# A minibinder for an Acidobacteriota penicillin-binding C-terminal domain-containing protein

The target is a penicillin-binding C-terminal domain-containing protein from an Acidobacteriota bacterium, and the sequence used here may represent just one domain.

Target sequence: MRVLAVVAIAAAASCGSTAGGSASKEPDPNNELPLGYVDMPSANAVVPPQFPAAGWALDDTGIDVVRLYVDGKYVASTHLEADRPDVSKAFPQYTAEGNKHGWQAMLKVDRPGPHTLIVQAVDKAGATRDLGVVPFIVKP

Starting binder, 65 residues: QSPPSKYLKGIQQFIFYDPDLSEEEFLEIMRKKLEELGADEETIEDVLLQIKSVRRFYLREVRKQ

Predicted structure:
């Protein structure tokens, strides 16, 4: 399937722990907390069948990829490539260089009506964290 | 949990409405809407930067189709 396909939808890159912590789906014995948010779409936003999703993420070990799921199905991956100096100002305790904390992905959802977006950050250790669970509505 | 995220809810649909607006015209309209919502100047600048980036991304991706 072409990454550019509608269809599918957007190309993205995708190409030691000891003490208890937890991952989003499974216990992770020692995980630093990724932080993030889904800015677009906002909850119950009405969107056309092709629309952007966007937000931010922070992790002190680095974010490998951001994965997007619609109605439980994987649809896209993206990376932190957008400038978010507002995020740097809000969370100065994160020491990653630069302001590149933002992610953007194009989604295509042809069926009208209610859907659910899940956005998940994956850090460099392979641990996952949900950044948001966002209901949205596709125009007829 | 970006500080400007509540203002984005009020304006994000406008990305879709007028793709023919120049970026300058679009941002001027969005600035006025953010002022109506009570955002201060620093917040307006942060939100405008973000929605400019998302609109550029959206328009570029739509043209690939």

The site centres on target strands carrying Y37, D39, M40, F51, P52, A54 and Q104 to M106. Loop residues including S42, V47 and P48 border it, as does a helical stretch with P85, D86 and K89. The binder faces this surface mainly with helices 1 and 3.

Nothing has been tested at the bench: all structures and effects on binding are model predictions. Each candidate adds binder mutations to the baseline, the best design so far, and is compared with it.

## Helix 3 and the central strands

With Q1E/V54L, the modelled interface deteriorates sharply. Binder V54, in helix 3, rests against target M40, P52 and A54. Leucine keeps these partners and reaches target Q104, but the binder shifts, its Q50 leaving target D39 and its Y58 leaving target F51. Residue 1, in the terminal loop, only grazes the target either way. Crowding at position 54 is a plausible cause, though the mutations are not separated.

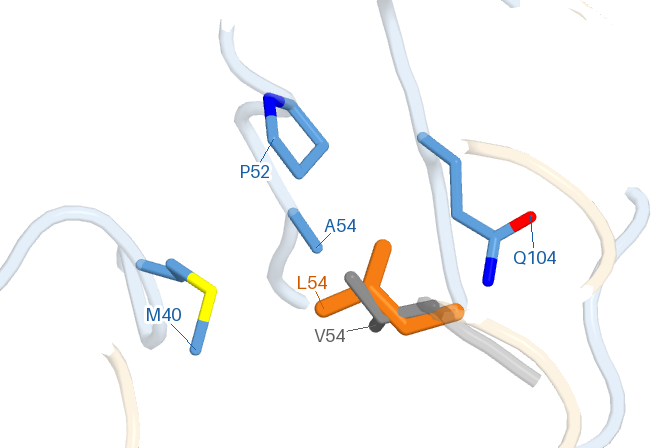
V54L beside target M40, P52, A54 and Q104, with the old side chain gray, the new one orange and target residues blue. The close-ups each come from a single predicted structure, whose polar contacts are dashed; the description keeps to bonds found in a majority of the models.

Q50A leaves the modelled interface about level. This helix 3 glutamine hydrogen-bonds to target D39 and lies against target R84, and alanine keeps only the R84 contact. The binder moves, and its L8 and V54 lose target D39 and M40, respectively. The hydrogen bond appears dispensable, and the starting design remains the baseline.

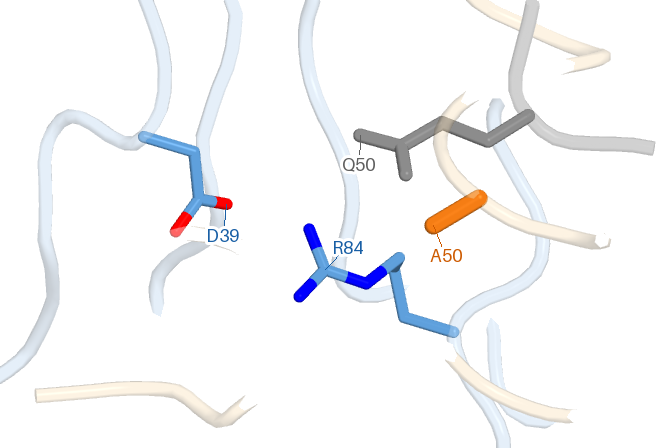
Q50A with target D39 and R84.

The modelled interface deteriorates severely with V54F/F57Q. In the baseline, these helix 3 residues cover target M40, P52, A54 and Q104 to M106. The candidate cannot be placed reliably, so its contacts are unknown. A bulky ring at 54 may not fit, and a polar amide at 57 may cover the strand poorly; either could be responsible.

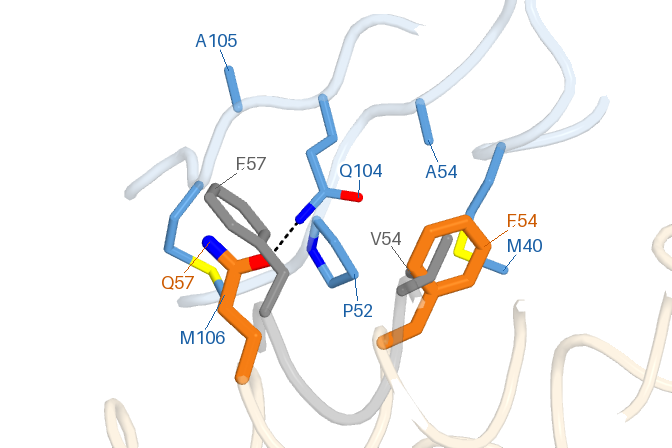
V54F/F57Q with target M40, P52, A54, Q104, A105 and M106.

## Helix 1 and the target's loop residues

F16Y improves the modelled interface and is carried forward. The phenylalanine in helix 1 contacts only target P52, whereas tyrosine also reaches target V47, P48 and F51. Binder L8 gains target M40, while binder Y58 loses target F51. Aromatic rings sit well against proline, and the wider coverage probably explains the gain, since no new hydrogen bond appears for the hydroxyl.

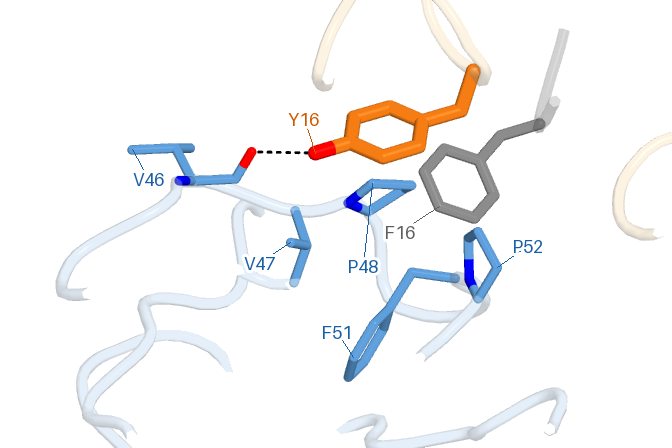
F16Y among target V46, V47, P48, F51 and P52.

On that baseline, Q12E/F57L improves the modelled interface again. Glutamate in helix 1 retains the glutamine's contact with target M40 and its hydrogen bonds to the backbone and side chain of target S42, and now also nestles against that serine. A carboxylate is a good acceptor for such groups. The smaller leucine at 57 keeps target Q104 and A105 but releases M106. The binder repositions, and its S53 adds a backbone hydrogen bond with target Q104. Credit cannot be divided between the mutations, and both join F16Y in the baseline.

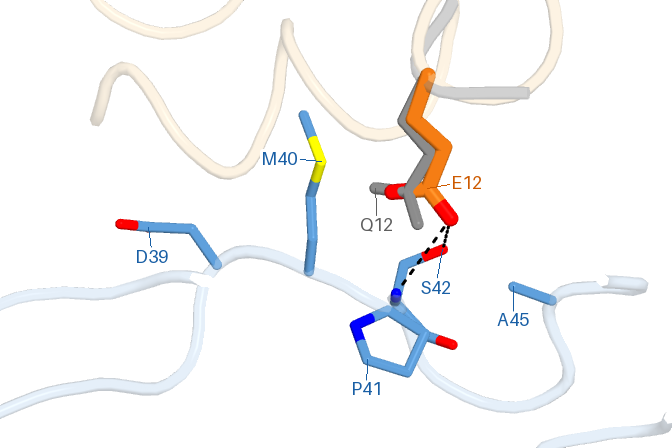
Q12E with target D39, M40, P41, S42 and A45.

## The K89 side and the periphery

E42Y makes no appreciable difference to the modelled interface. The helix 3 glutamate forms a salt bridge with target K89, and tyrosine finds no lasting partner. Exposed salt bridges often contribute little because water competes for both charges, which may apply here.

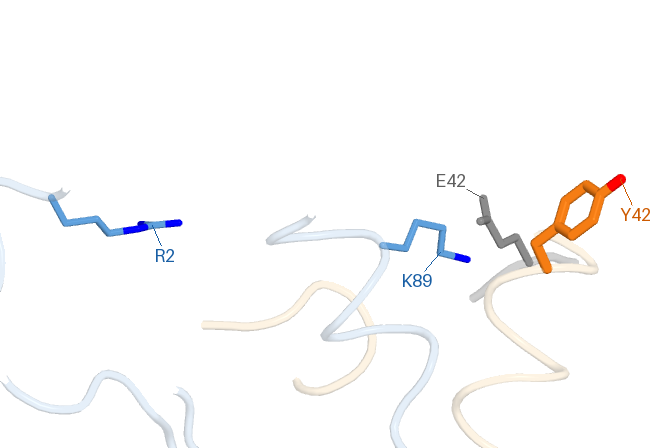
E42Y near target R2 and K89.

The modelled interface also holds steady with P4E/L57M. In helix 1, a proline resting on target D86 becomes a glutamate, bringing like charges close together. Methionine at 57 adds target P52 and M106 to the leucine's contacts, while binder Y58 loses P52. Gains and losses may cancel, or each may be small. The baseline stands.

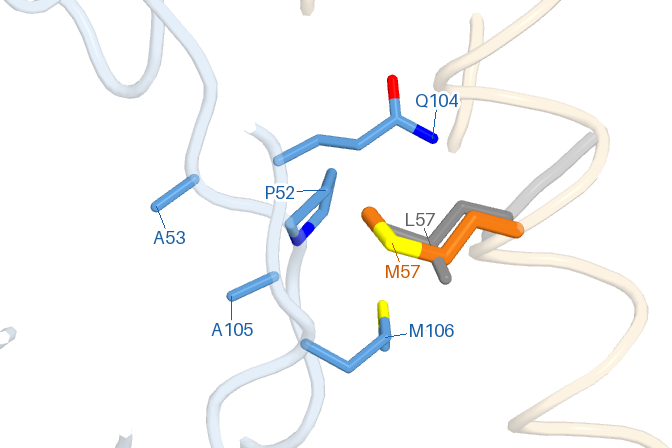
L57M with target P52, A53, Q104, A105 and M106.

For D46N, the modelled interface is essentially unchanged. Neutralizing this helix 3 aspartate removes its salt bridge to target K89, but the similarly shaped asparagine still lies against target D86. Binder E42 gains packing against K89, which may compensate.

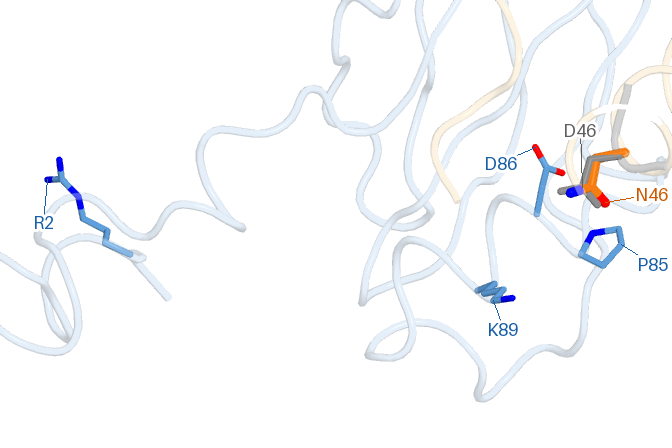
D46N with target R2, P85, D86 and K89.

P3A/V62D causes the modelled interface to deteriorate. Proline 3, in the binder's terminal loop, has no persistent contact, and alanine only brushes target R2. Valine 62, late in helix 3, skims target Q50 and M106; aspartate skims only Q50. Elsewhere, binder E12 loses its packing on target S42, and binder D46 its salt bridge. The faint direct contacts explain little, so the effect may be indirect.

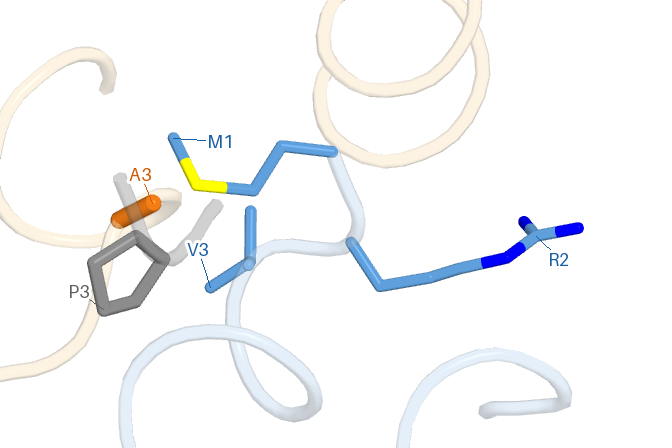
P3A near target M1, R2 and V3.

S5T has little effect on the modelled interface. Serine and threonine at this helix 1 position both lean on target Y37, and the extra methyl group finds no new partner.

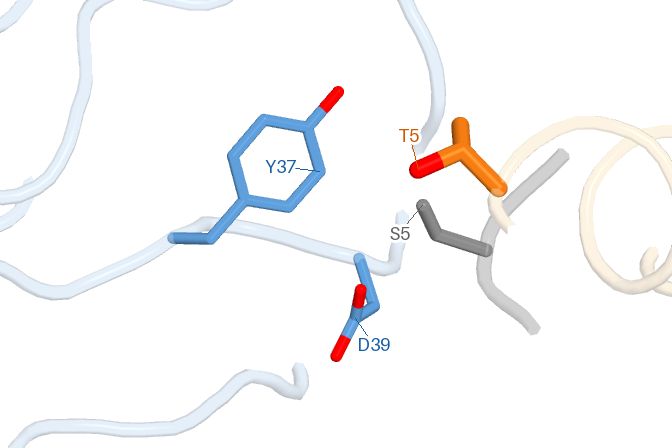
S5T with target Y37 and D39.

With I29R, the modelled interface stays much as it was. The position is in helix 2, and neither the hydrophobic nor the charged side chain makes a sustained target contact. Elsewhere, binder Q1 and E42 gain packing on target Y37 and K89, while binder Q50 loses packing on target D39.

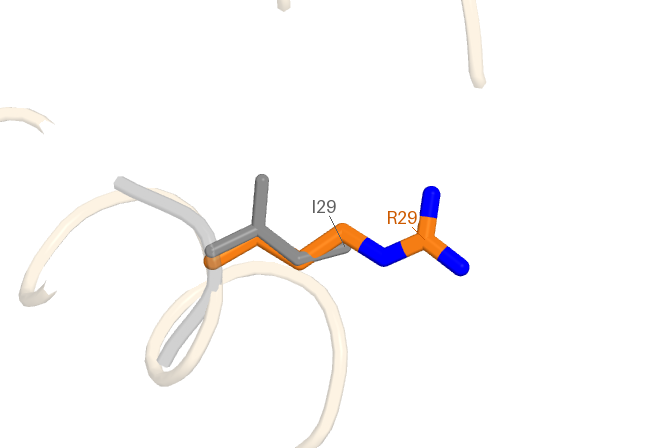
I29R, with no target residue near enough to draw.

P4F/E25D neither improves nor degrades the modelled interface noticeably. Phenylalanine takes over the proline's contact with target D86, an acidic residue that offers a ring little hydrophobic surface. Position 25, in helix 2, has no stable target contact with either acid. Binder Q50 again stops packing on target D39, and the baseline is retained.

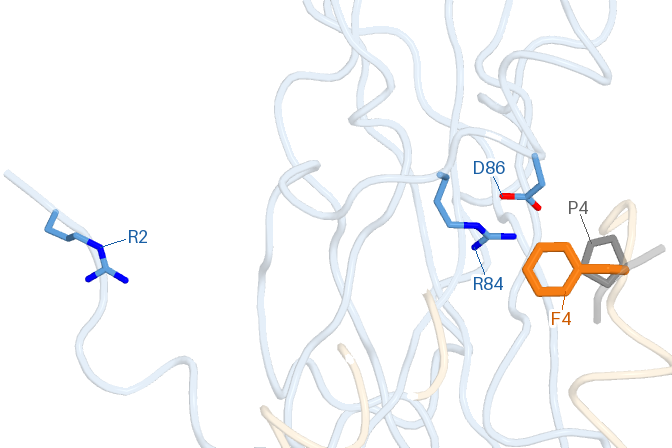
P4F with target R2, R84 and D86.

## The S42 loop and the flanking contacts

The modelled interface deteriorates with E12W. Tryptophan spreads over target M40, P41, A45 and V47 and still hydrogen-bonds to target S42, but the glutamate's bond to the S42 backbone disappears. Among other rearrangements, binder I15 moves from target M40 to P52, and binder S5 gains a hydrogen bond to target D39. Broader coverage apparently cannot replace the polar fit to the loop.

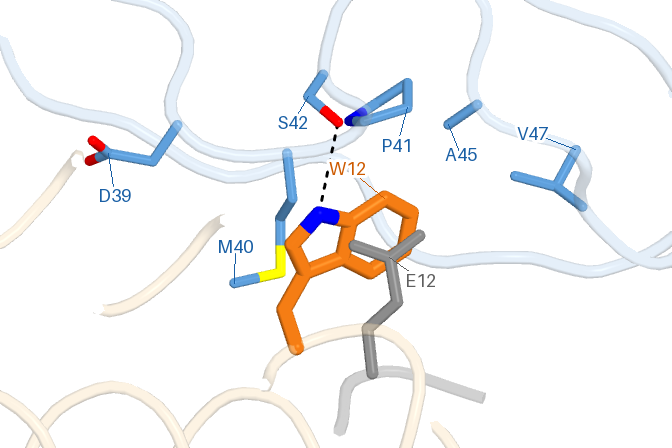
E12W with target M40, P41, S42, A45 and V47.

E42S leaves the modelled interface roughly where it was. The short serine only just reaches target K89, so the salt bridge is gone. Together with the tyrosine result, this suggests that binder position 42 needs no charge.

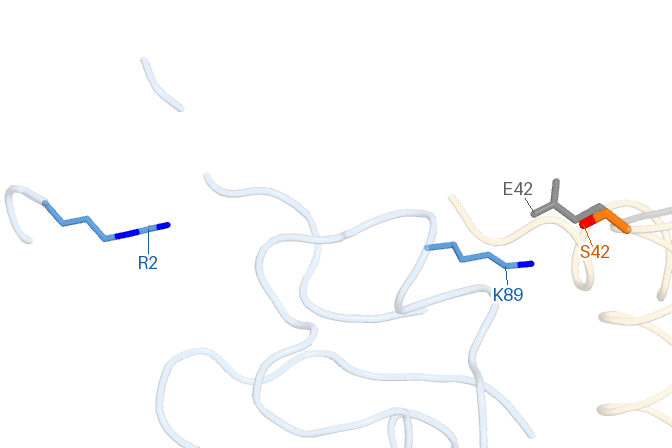
E42S near target R2 and K89.

No clear change in the modelled interface follows K9P/D46N. Proline keeps the lysine's contact with target S42, and although it can disrupt a helix, it seems tolerated at this point in helix 1. Asparagine 46 again keeps target D86 while giving up the salt bridge to target K89. Neither mutation is adopted.

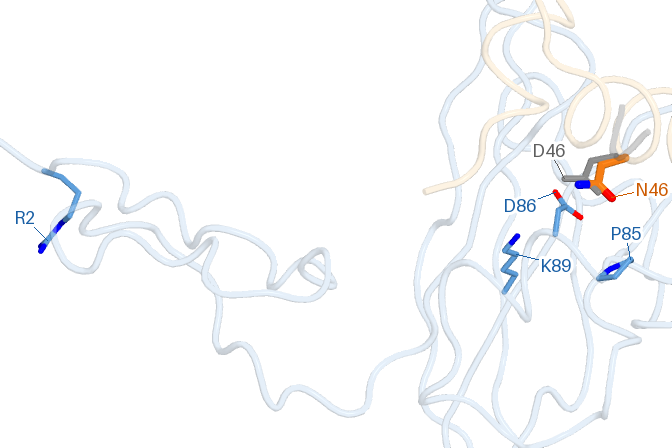
D46N, from the K9P/D46N candidate, with target R2, P85, D86 and K89.

After L8M, the modelled interface is comparable to the baseline's. The helix 1 leucine sits against target D39 and M40, which the more flexible methionine touches only lightly. Binder E12 picks up target P41, perhaps offsetting the looser fit.

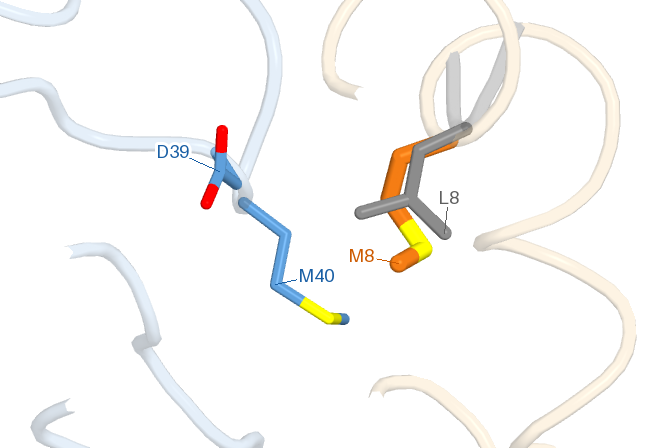
L8M with target D39 and M40.

Q1L barely alters the modelled interface. In this baseline, the binder's first residue hydrogen-bonds, backbone to backbone, with target M1 and R2. Leucine instead brushes target Y37 and W56. Chain ends are often mobile, so their pairing probably contributes little.

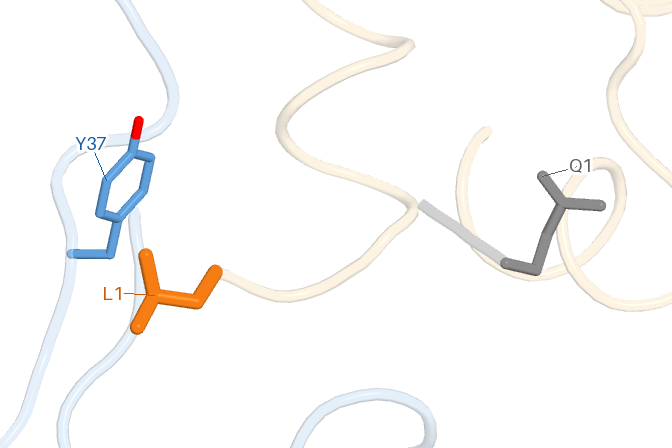
Q1L near target Y37, with the old binder superimposed on the new pose.

With E12I, the modelled interface deteriorates. Isoleucine keeps the contact with target M40, but its hydrocarbon side chain cannot hydrogen-bond to target S42. The binder shifts: its L57 and E42 gain packing on target M106 and K89, and its Q50 loses packing on target D39. Like tryptophan, isoleucine lacks the bond to the S42 backbone, which points to that interaction as important.

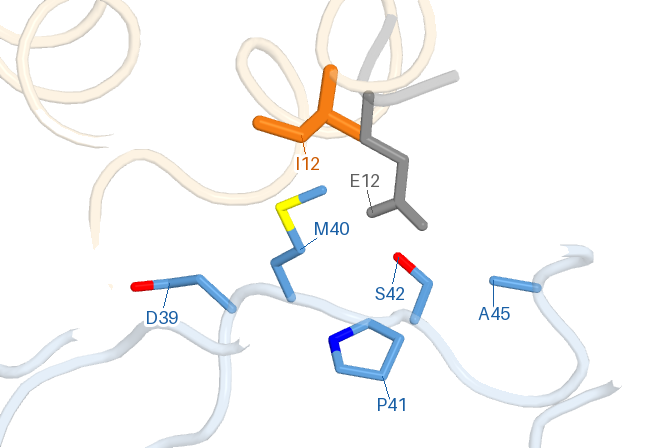
E12I with target D39, M40, P41, S42 and A45.

Y58E/Q65L brings a steep deterioration of the modelled interface. Binder Y58, in helix 3, covers target P52 and M106, and the terminal Q65 lies against target Q50. No dependable binding arrangement emerges for the candidate. Replacing an aromatic ring with a charge on a hydrophobic patch is the likelier cause, but Q65L cannot be excluded.

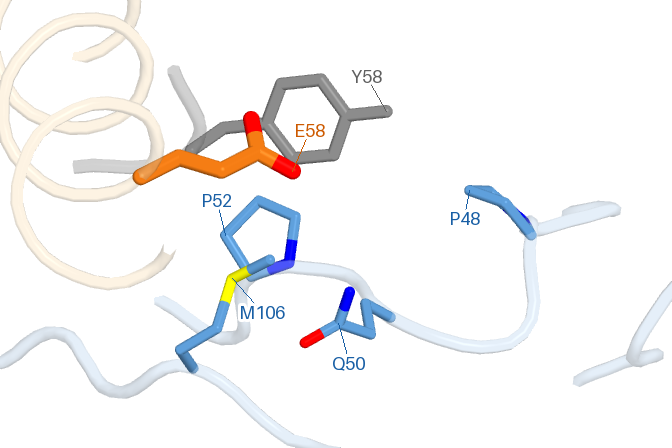
Y58E near target P48, Q50, P52 and M106, with the candidate superimposed on the baseline's pose.

## The interface as a whole

The best design carries Q12E/F16Y/F57L. Its modelled interface is confidently predicted and greatly improved over the starting one.

Final sequence: QSPPSKYLKGIEQFIYYDPDLSEEEFLEIMRKKLEELGADEETIEDVLLQIKSVRRLYLREVRKQ

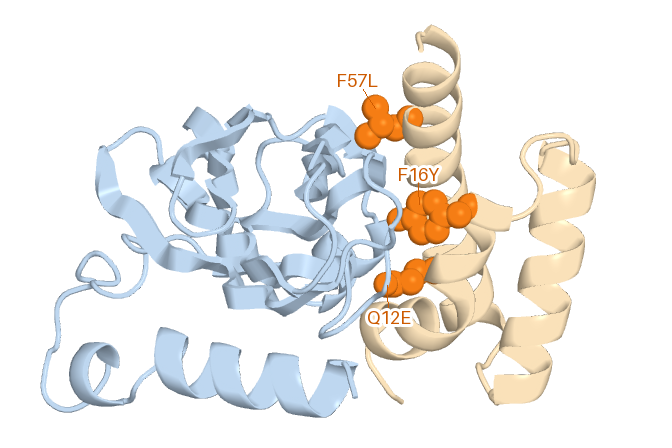
The final complex, with the target pale blue, the binder pale orange and side chains that differ from the start shown as orange spheres.

The predictions favor a binder that covers the hydrophobic surface around target M40, P48, F51, P52 and M106 while hydrogen-bonding to the S42 loop. Binder position 16 does better with tyrosine than phenylalanine, the only gain traced to a single mutation. Position 12 suits a polar side chain that reaches both the backbone and side chain of target S42, as glutamate and glutamine do. Tryptophan and isoleucine are best avoided there.

On binder helix 3, the favored arrangement has a compact valine at 54, leucine or possibly methionine at 57, and tyrosine at 58, with S53 hydrogen-bonding to target Q104. Enlarging 54, making 57 polar and putting a charge at 58 all look risky, although each was tried only alongside another mutation. The same caution applies to P3A and V62D.

Binder positions 1, 4, 5, 8, 9, 25, 29, 42, 46 and 50 tolerate at least some substitution without a predicted gain, and either salt bridge to target K89 can be lost on its own. The predictions favor preserving the central hydrophobic fit and the S42 hydrogen bonds ahead of these surrounding contacts.